Fitting a nanobody to the loops of a Burkholderia oxidoreductase

How does a binder grip a surface made mostly of loops? This site, on an NAD(P)-dependent oxidoreductase from Burkholderia cepacia, mixes exposed backbone, hydrophobic patches and acidic side chains, each calling for different chemistry. Every structure and outcome here is computed, and nothing comes from a binding measurement.

The target: MNWPLSDVSYADQLAHVIERAIAAVRKTGVPRLLMAGGCGSLWFSPGVTVLESGHWPEQAVPIATSHAKAFAALRASDINWTYFSPPMQIDPGVRTGKFRLGGDDLVVDEQGKSWVSFEDYAVALVGELEKPAHERARFTIGY

The starting nanobody: QVQLQESGGGLVQAGGSLRLSCAASGNISSDIVVGWYRQAPGKEREFVAAILKGDKTKYADSVKGRFTISRDNAKNTVYLQMNSLKPEDTAVYYCASGANKYWGQGTQVTVSS

Numbering runs sequentially along each chain, without an antibody scheme. Mutations are always in the binder, and each candidate is built on and compared with the current lead, initially the starting nanobody.

Which way does predicted affinity move with V33L+K58R+A99F? V33 in CDR1 rests on target F44 and S53, and A99 in CDR3 on F44. K58 in CDR2 forms a salt bridge with target E52 and a hydrogen bond to the G47 backbone.

Result: Sharply downward. No reliable binding pose emerges. All three side chains grow, so crowding is plausible, but none can be singled out.

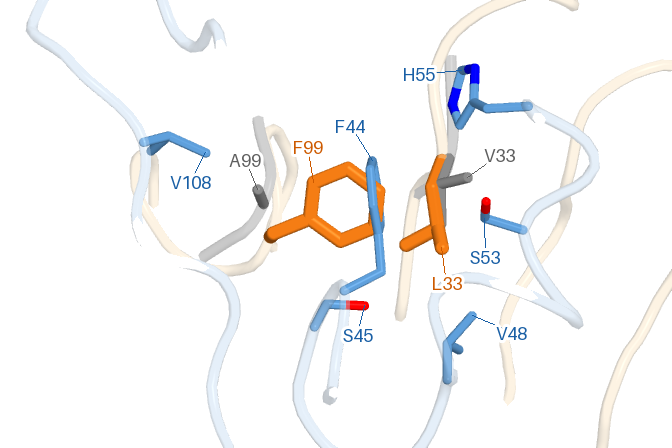
A99F and V33L overlaid on the earlier pose near target F44, S53 and V108, with old side chains gray, new ones orange and target residues blue. Here and below, any dashes link polar atoms that lie close in one sampled model; the description keeps to bonds found in a majority of the models.

What is expected of L52I+K58N+N100G? L52 in CDR2 lies against target V48, K58 pairs with E52, and N100 in CDR3 meets S45 and P46.

Result: Binding is likely much impaired, and the placement becomes uncertain. Losing the charge at 58 may matter, though the mutations cannot be separated here.

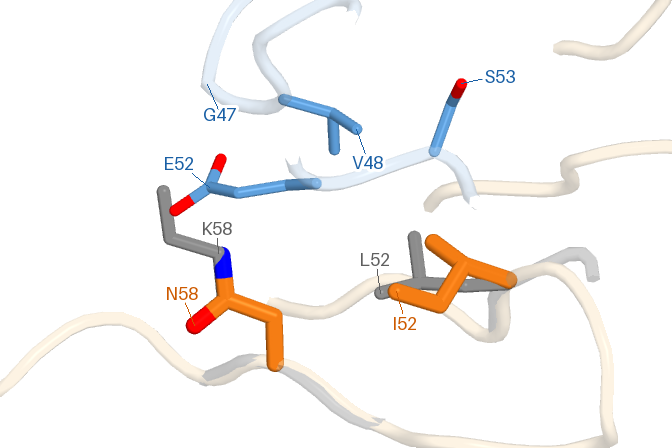
K58N and L52I overlaid on the earlier pose beside target G47, V48, E52 and S53.

Does K58V alone, replacing the lysine that reaches target G47 and E52, improve binding?

Result: No, predicted binding declines steeply, with no dependable pose. Valine's short hydrocarbon side chain can supply neither the salt bridge nor the hydrogen bond, which probably explains the loss.

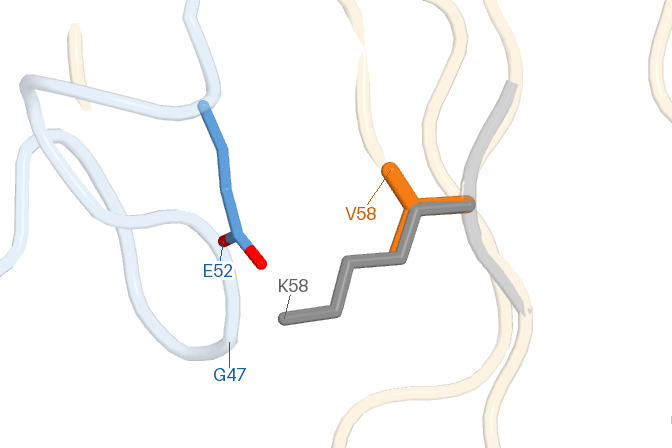
K58V overlaid on the earlier pose near target G47 and E52.

Does N100G, removing the side chain that leans on target S45 and P46, raise affinity?

Result: Yes, predicted affinity improves, and this becomes the current lead. Glycine only grazes S45, so added contact is not the explanation. Perhaps asparagine's polar amide fits poorly here.

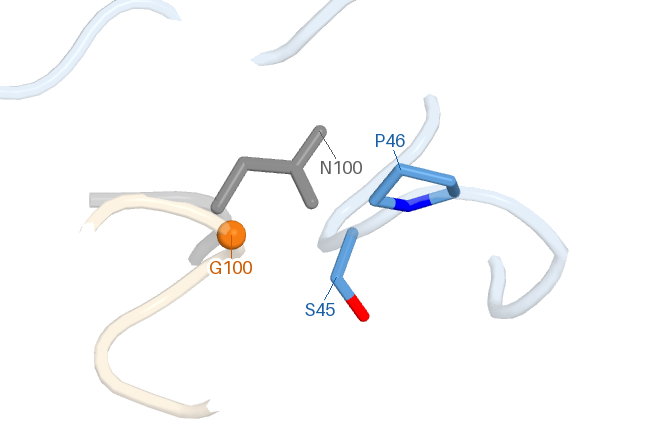
N100G beside target S45 and P46.

Should K58N be avoided? It puts an amide in place of the amine that binds target G47 and E52.

Result: Yes, modelled binding drops heavily and the pose is unresolved. Asparagine can donate hydrogen bonds, but presumably lacks the necessary reach and charge.

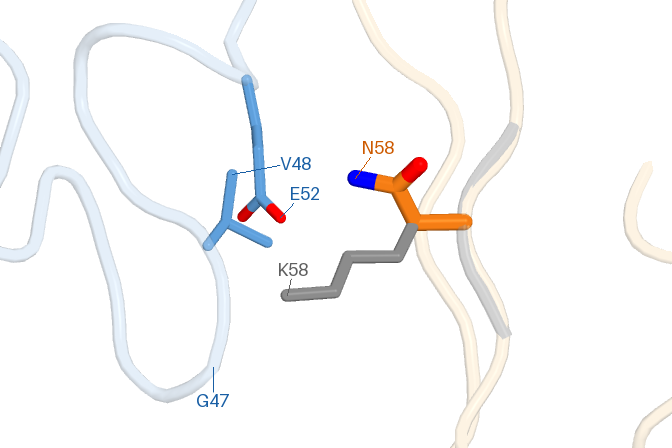
K58N overlaid on the earlier pose near target G47, V48 and E52.

What would you anticipate from L52Y? In the current lead, this leucine touches target V48 and S53.

Result: A large predicted decline, without a trustworthy pose. A rigid aromatic ring may be too bulky for the space leucine fills.

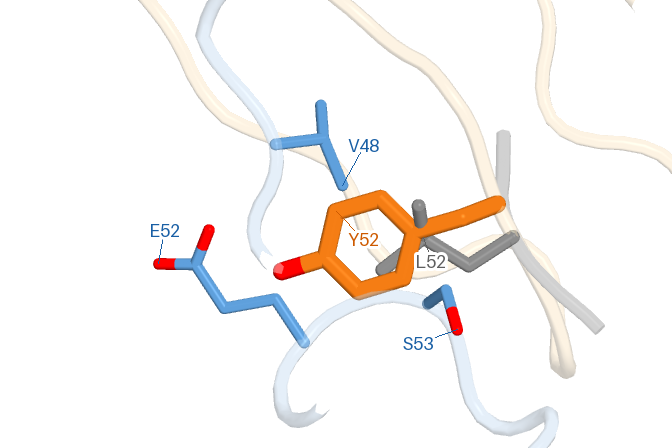
L52Y near target V48, E52 and S53.

Where does predicted affinity go with D31T+K58D+K101S? D31 in CDR1 brushes target H55, K58 pairs with E52, and K101 in CDR3 hydrogen-bonds to the E110 backbone.

Result: Far downward, with no convincing placement. Aspartate at 58 could repel E52, although the other mutations may contribute.

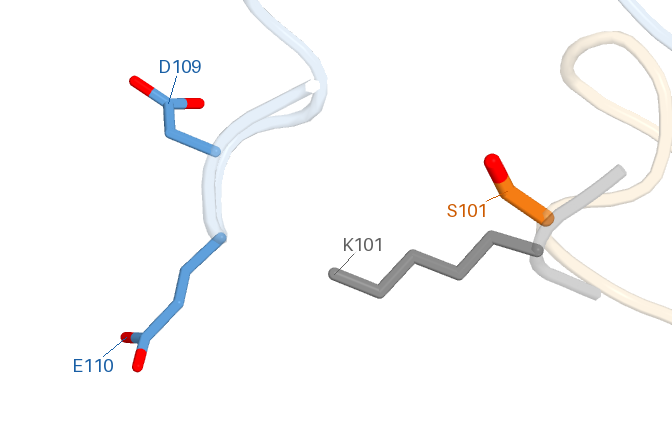
K101S overlaid on the earlier pose near target D109 and E110.

How is G100D expected to compare with the current lead, whose glycine just skims target S45?

Result: Binding is likely impaired. Aspartate settles against target P46, while binder L52 loses touch with S53. Like asparagine, it brings a polar group to a spot that seems to offer no hydrogen bond in return.

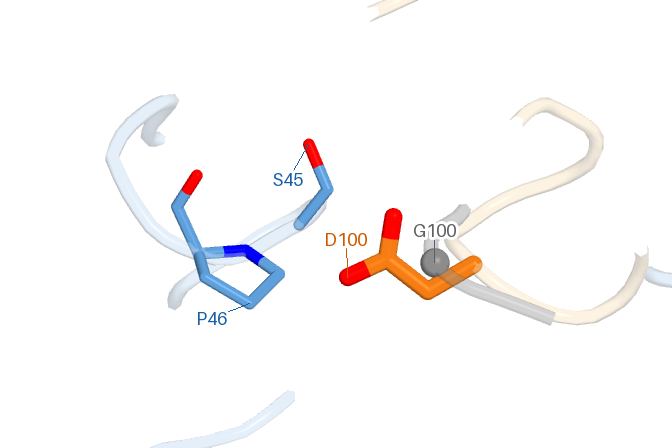
G100D beside target S45 and P46.

Does K58R bind better? It changes the partner of target G47 and E52 while keeping a positive charge.

Result: No, predicted binding falls a long way, and no firm pose appears. Charge alone seems insufficient; arginine's broad, flat tip may not fit where lysine's compact amine does.

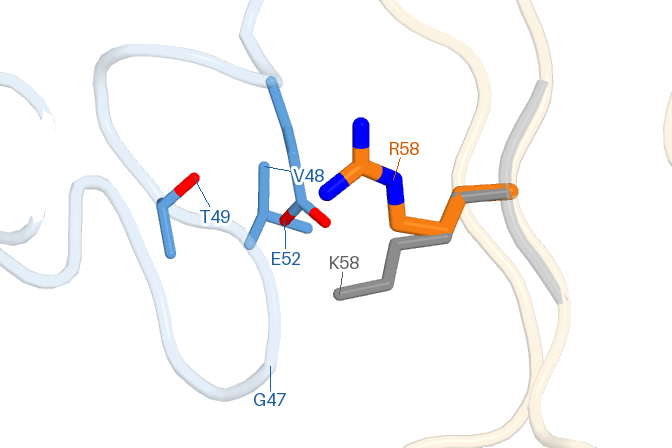
K58R overlaid on the earlier pose near target G47, V48, T49 and E52.

Can K58M increase affinity? Methionine resembles the flexible chain that lysine extends toward target G47 and E52.

Result: No, computed affinity drops greatly, and the pose is in doubt. Similar shape without the amine appears insufficient too.

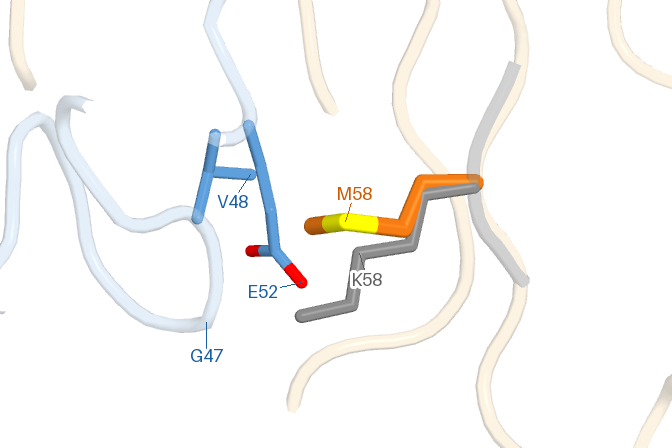
K58M overlaid on the earlier pose near target G47, V48 and E52.

Is V33I+A50Y+K58Y one to avoid? V33 contacts target F44 and S53, A50 in CDR2 lightly touches V48, and K58 engages G47 and E52.

Result: Yes, predicted binding is far weaker, with no credible pose. Losing the lysine could suffice, so we learn little about the other positions.

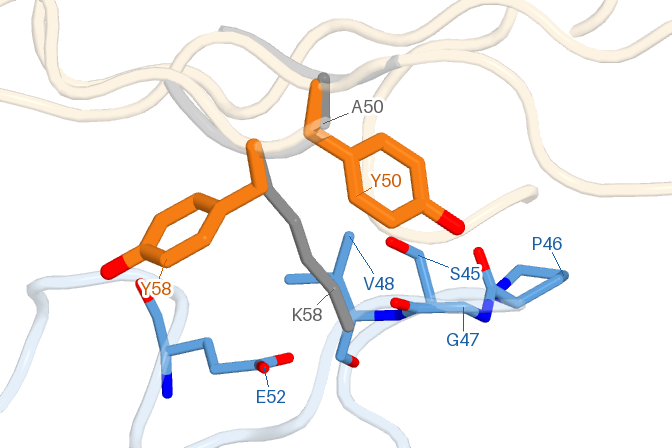
K58Y and A50Y overlaid on the earlier pose along target S45 to V48 and E52.

What do you expect from V33Y, enlarging the residue that sits against target F44 and S53?

Result: A decline in predicted binding. Tyrosine keeps F44, and meets and hydrogen-bonds to S45, but binder K53 loses its backbone hydrogen bond with target S53. The ring probably nudges CDR2 away, costing more than it gains.

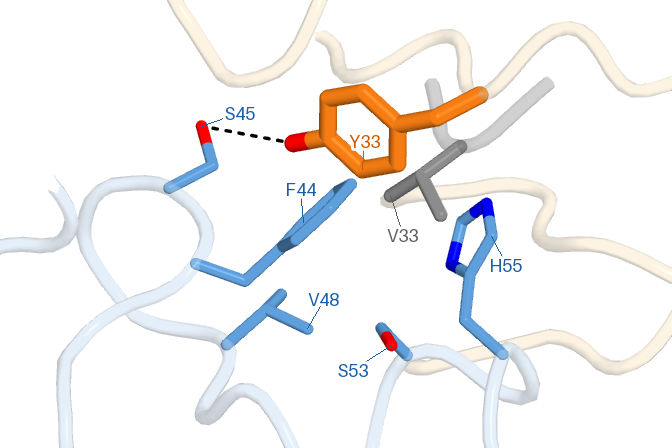
V33Y among target F44, S45, V48, S53 and H55.

In which direction does G100A, at the glycine bordering target S45, move predicted affinity?

Result: Upward, and this candidate becomes the current lead. Alanine nestles against S45. Its methyl group plausibly adds contact and steadies the loop without the polar bulk of asparagine or aspartate.

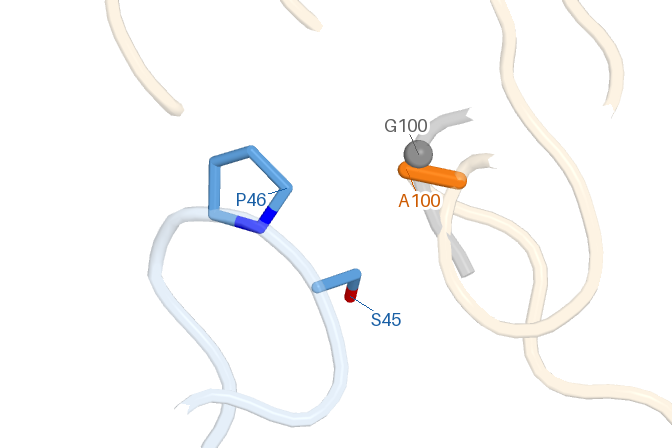
G100A beside target S45 and P46.

What is the forecast for V33T+K58S+G98R? V33 rests on target F44 and S53, K58 binds G47 and E52, and G98 in CDR3 lies at the edge of F44 and S45.

Result: Binding is likely much impaired, and the placement is unreliable. The missing lysine is again a suspect, leaving the other mutations' effects unknown.

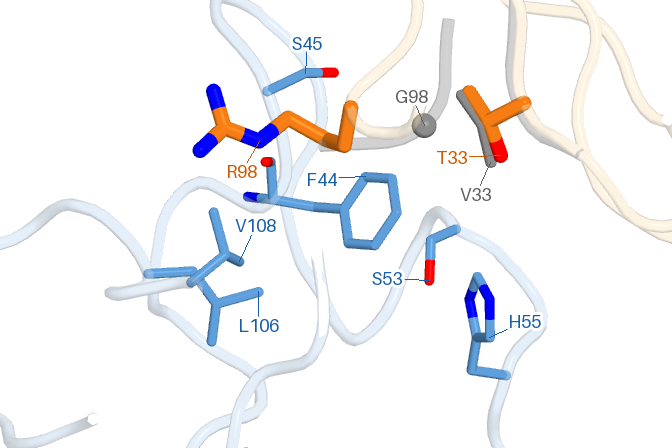
V33T and G98R overlaid on the earlier pose near target F44, S45, S53 and V108.

Does V34M+A99P+K101R improve binding? V34 in CDR1 makes no lasting target contact, A99 now touches target F44 and V108, and K101 lies against E110.

Result: Yes, predicted binding improves, and all three mutations enter the current lead. R101 hydrogen-bonds to the backbone of target W43 and F44, rests on P46 and forms a salt bridge with D105. P99 keeps alanine's contacts and may stiffen CDR3, while M34 makes no steady contact. Binder D31 gains a backbone hydrogen bond to H55, and L52 leaves S53. Arginine's network is an appealing explanation, but no candidate isolates it.

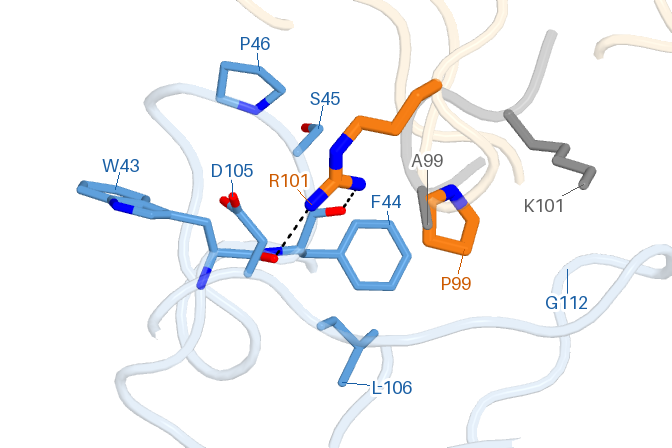
K101R and A99P near target W43, F44, S45, P46 and D105.

Does G98Y strengthen affinity, adding a ring where glycine scarcely meets target F44 and S45?

Result: No, predicted affinity drops. Tyrosine covers target F44, S45 and P46, while binder P99 gains G112 and R101 hydrogen-bonds to the L106 backbone. However, V33 loses S53 and P99 loses V108, suggesting that the ring displaces well-seated neighbours.

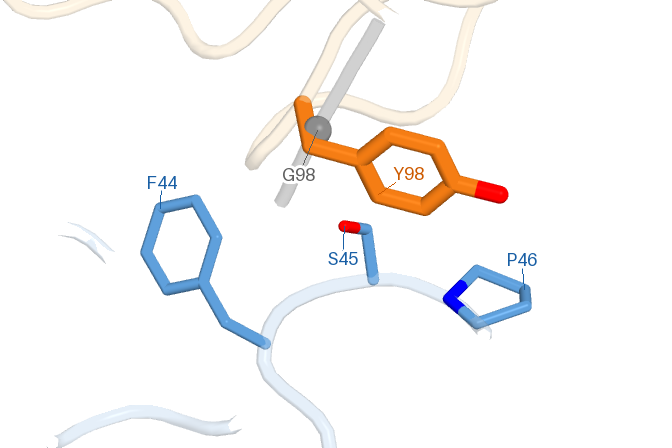
G98Y beside target F44, S45 and P46.

The best design overall carries V34M+A99P+N100A+K101R. It is predicted to bind far better than the start, with a confidently modelled interface.

Its sequence: QVQLQESGGGLVQAGGSLRLSCAASGNISSDIVMGWYRQAPGKEREFVAAILKGDKTKYADSVKGRFTISRDNAKNTVYLQMNSLKPEDTAVYYCASGPARYWGQGTQVTVSS

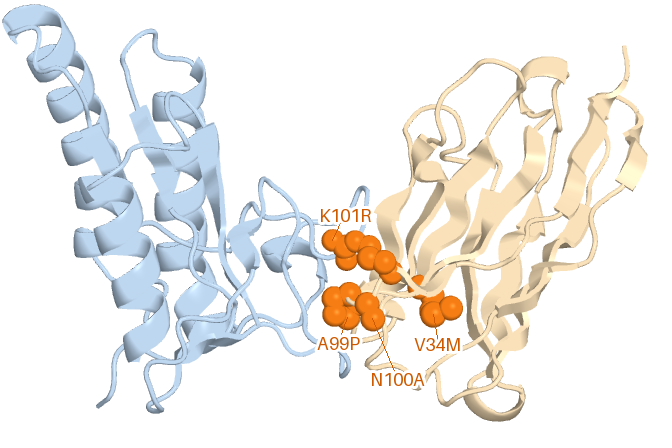
The whole final complex, with the target pale blue, the binder pale orange and side chains differing from the start as orange spheres.

So what does this target want? The predictions favor, above all, lysine at binder position 58, reaching target E52 and the G47 backbone; valine, asparagine, methionine and even arginine each fare far worse. They favor modest hydrophobic side chains, V33 against target F44 and S53 and L52 against V48. Binder framework residues Y37 and F47, never varied, cover target P46 to V48, and binder K53 bonds backbone to backbone with target S53.

In CDR3, they favor glycine at 98 and a small residue, preferably alanine, at 100. Proline at 99 against target F44 and V108, and arginine at 101 reaching D105 and the loop backbone, are supported only as a set with M34. They disfavor replacing K58, putting asparagine or aspartate at 100, and placing tyrosine at 33, 52 or 98. On this surface, extra contact seems useful only when the existing fit survives.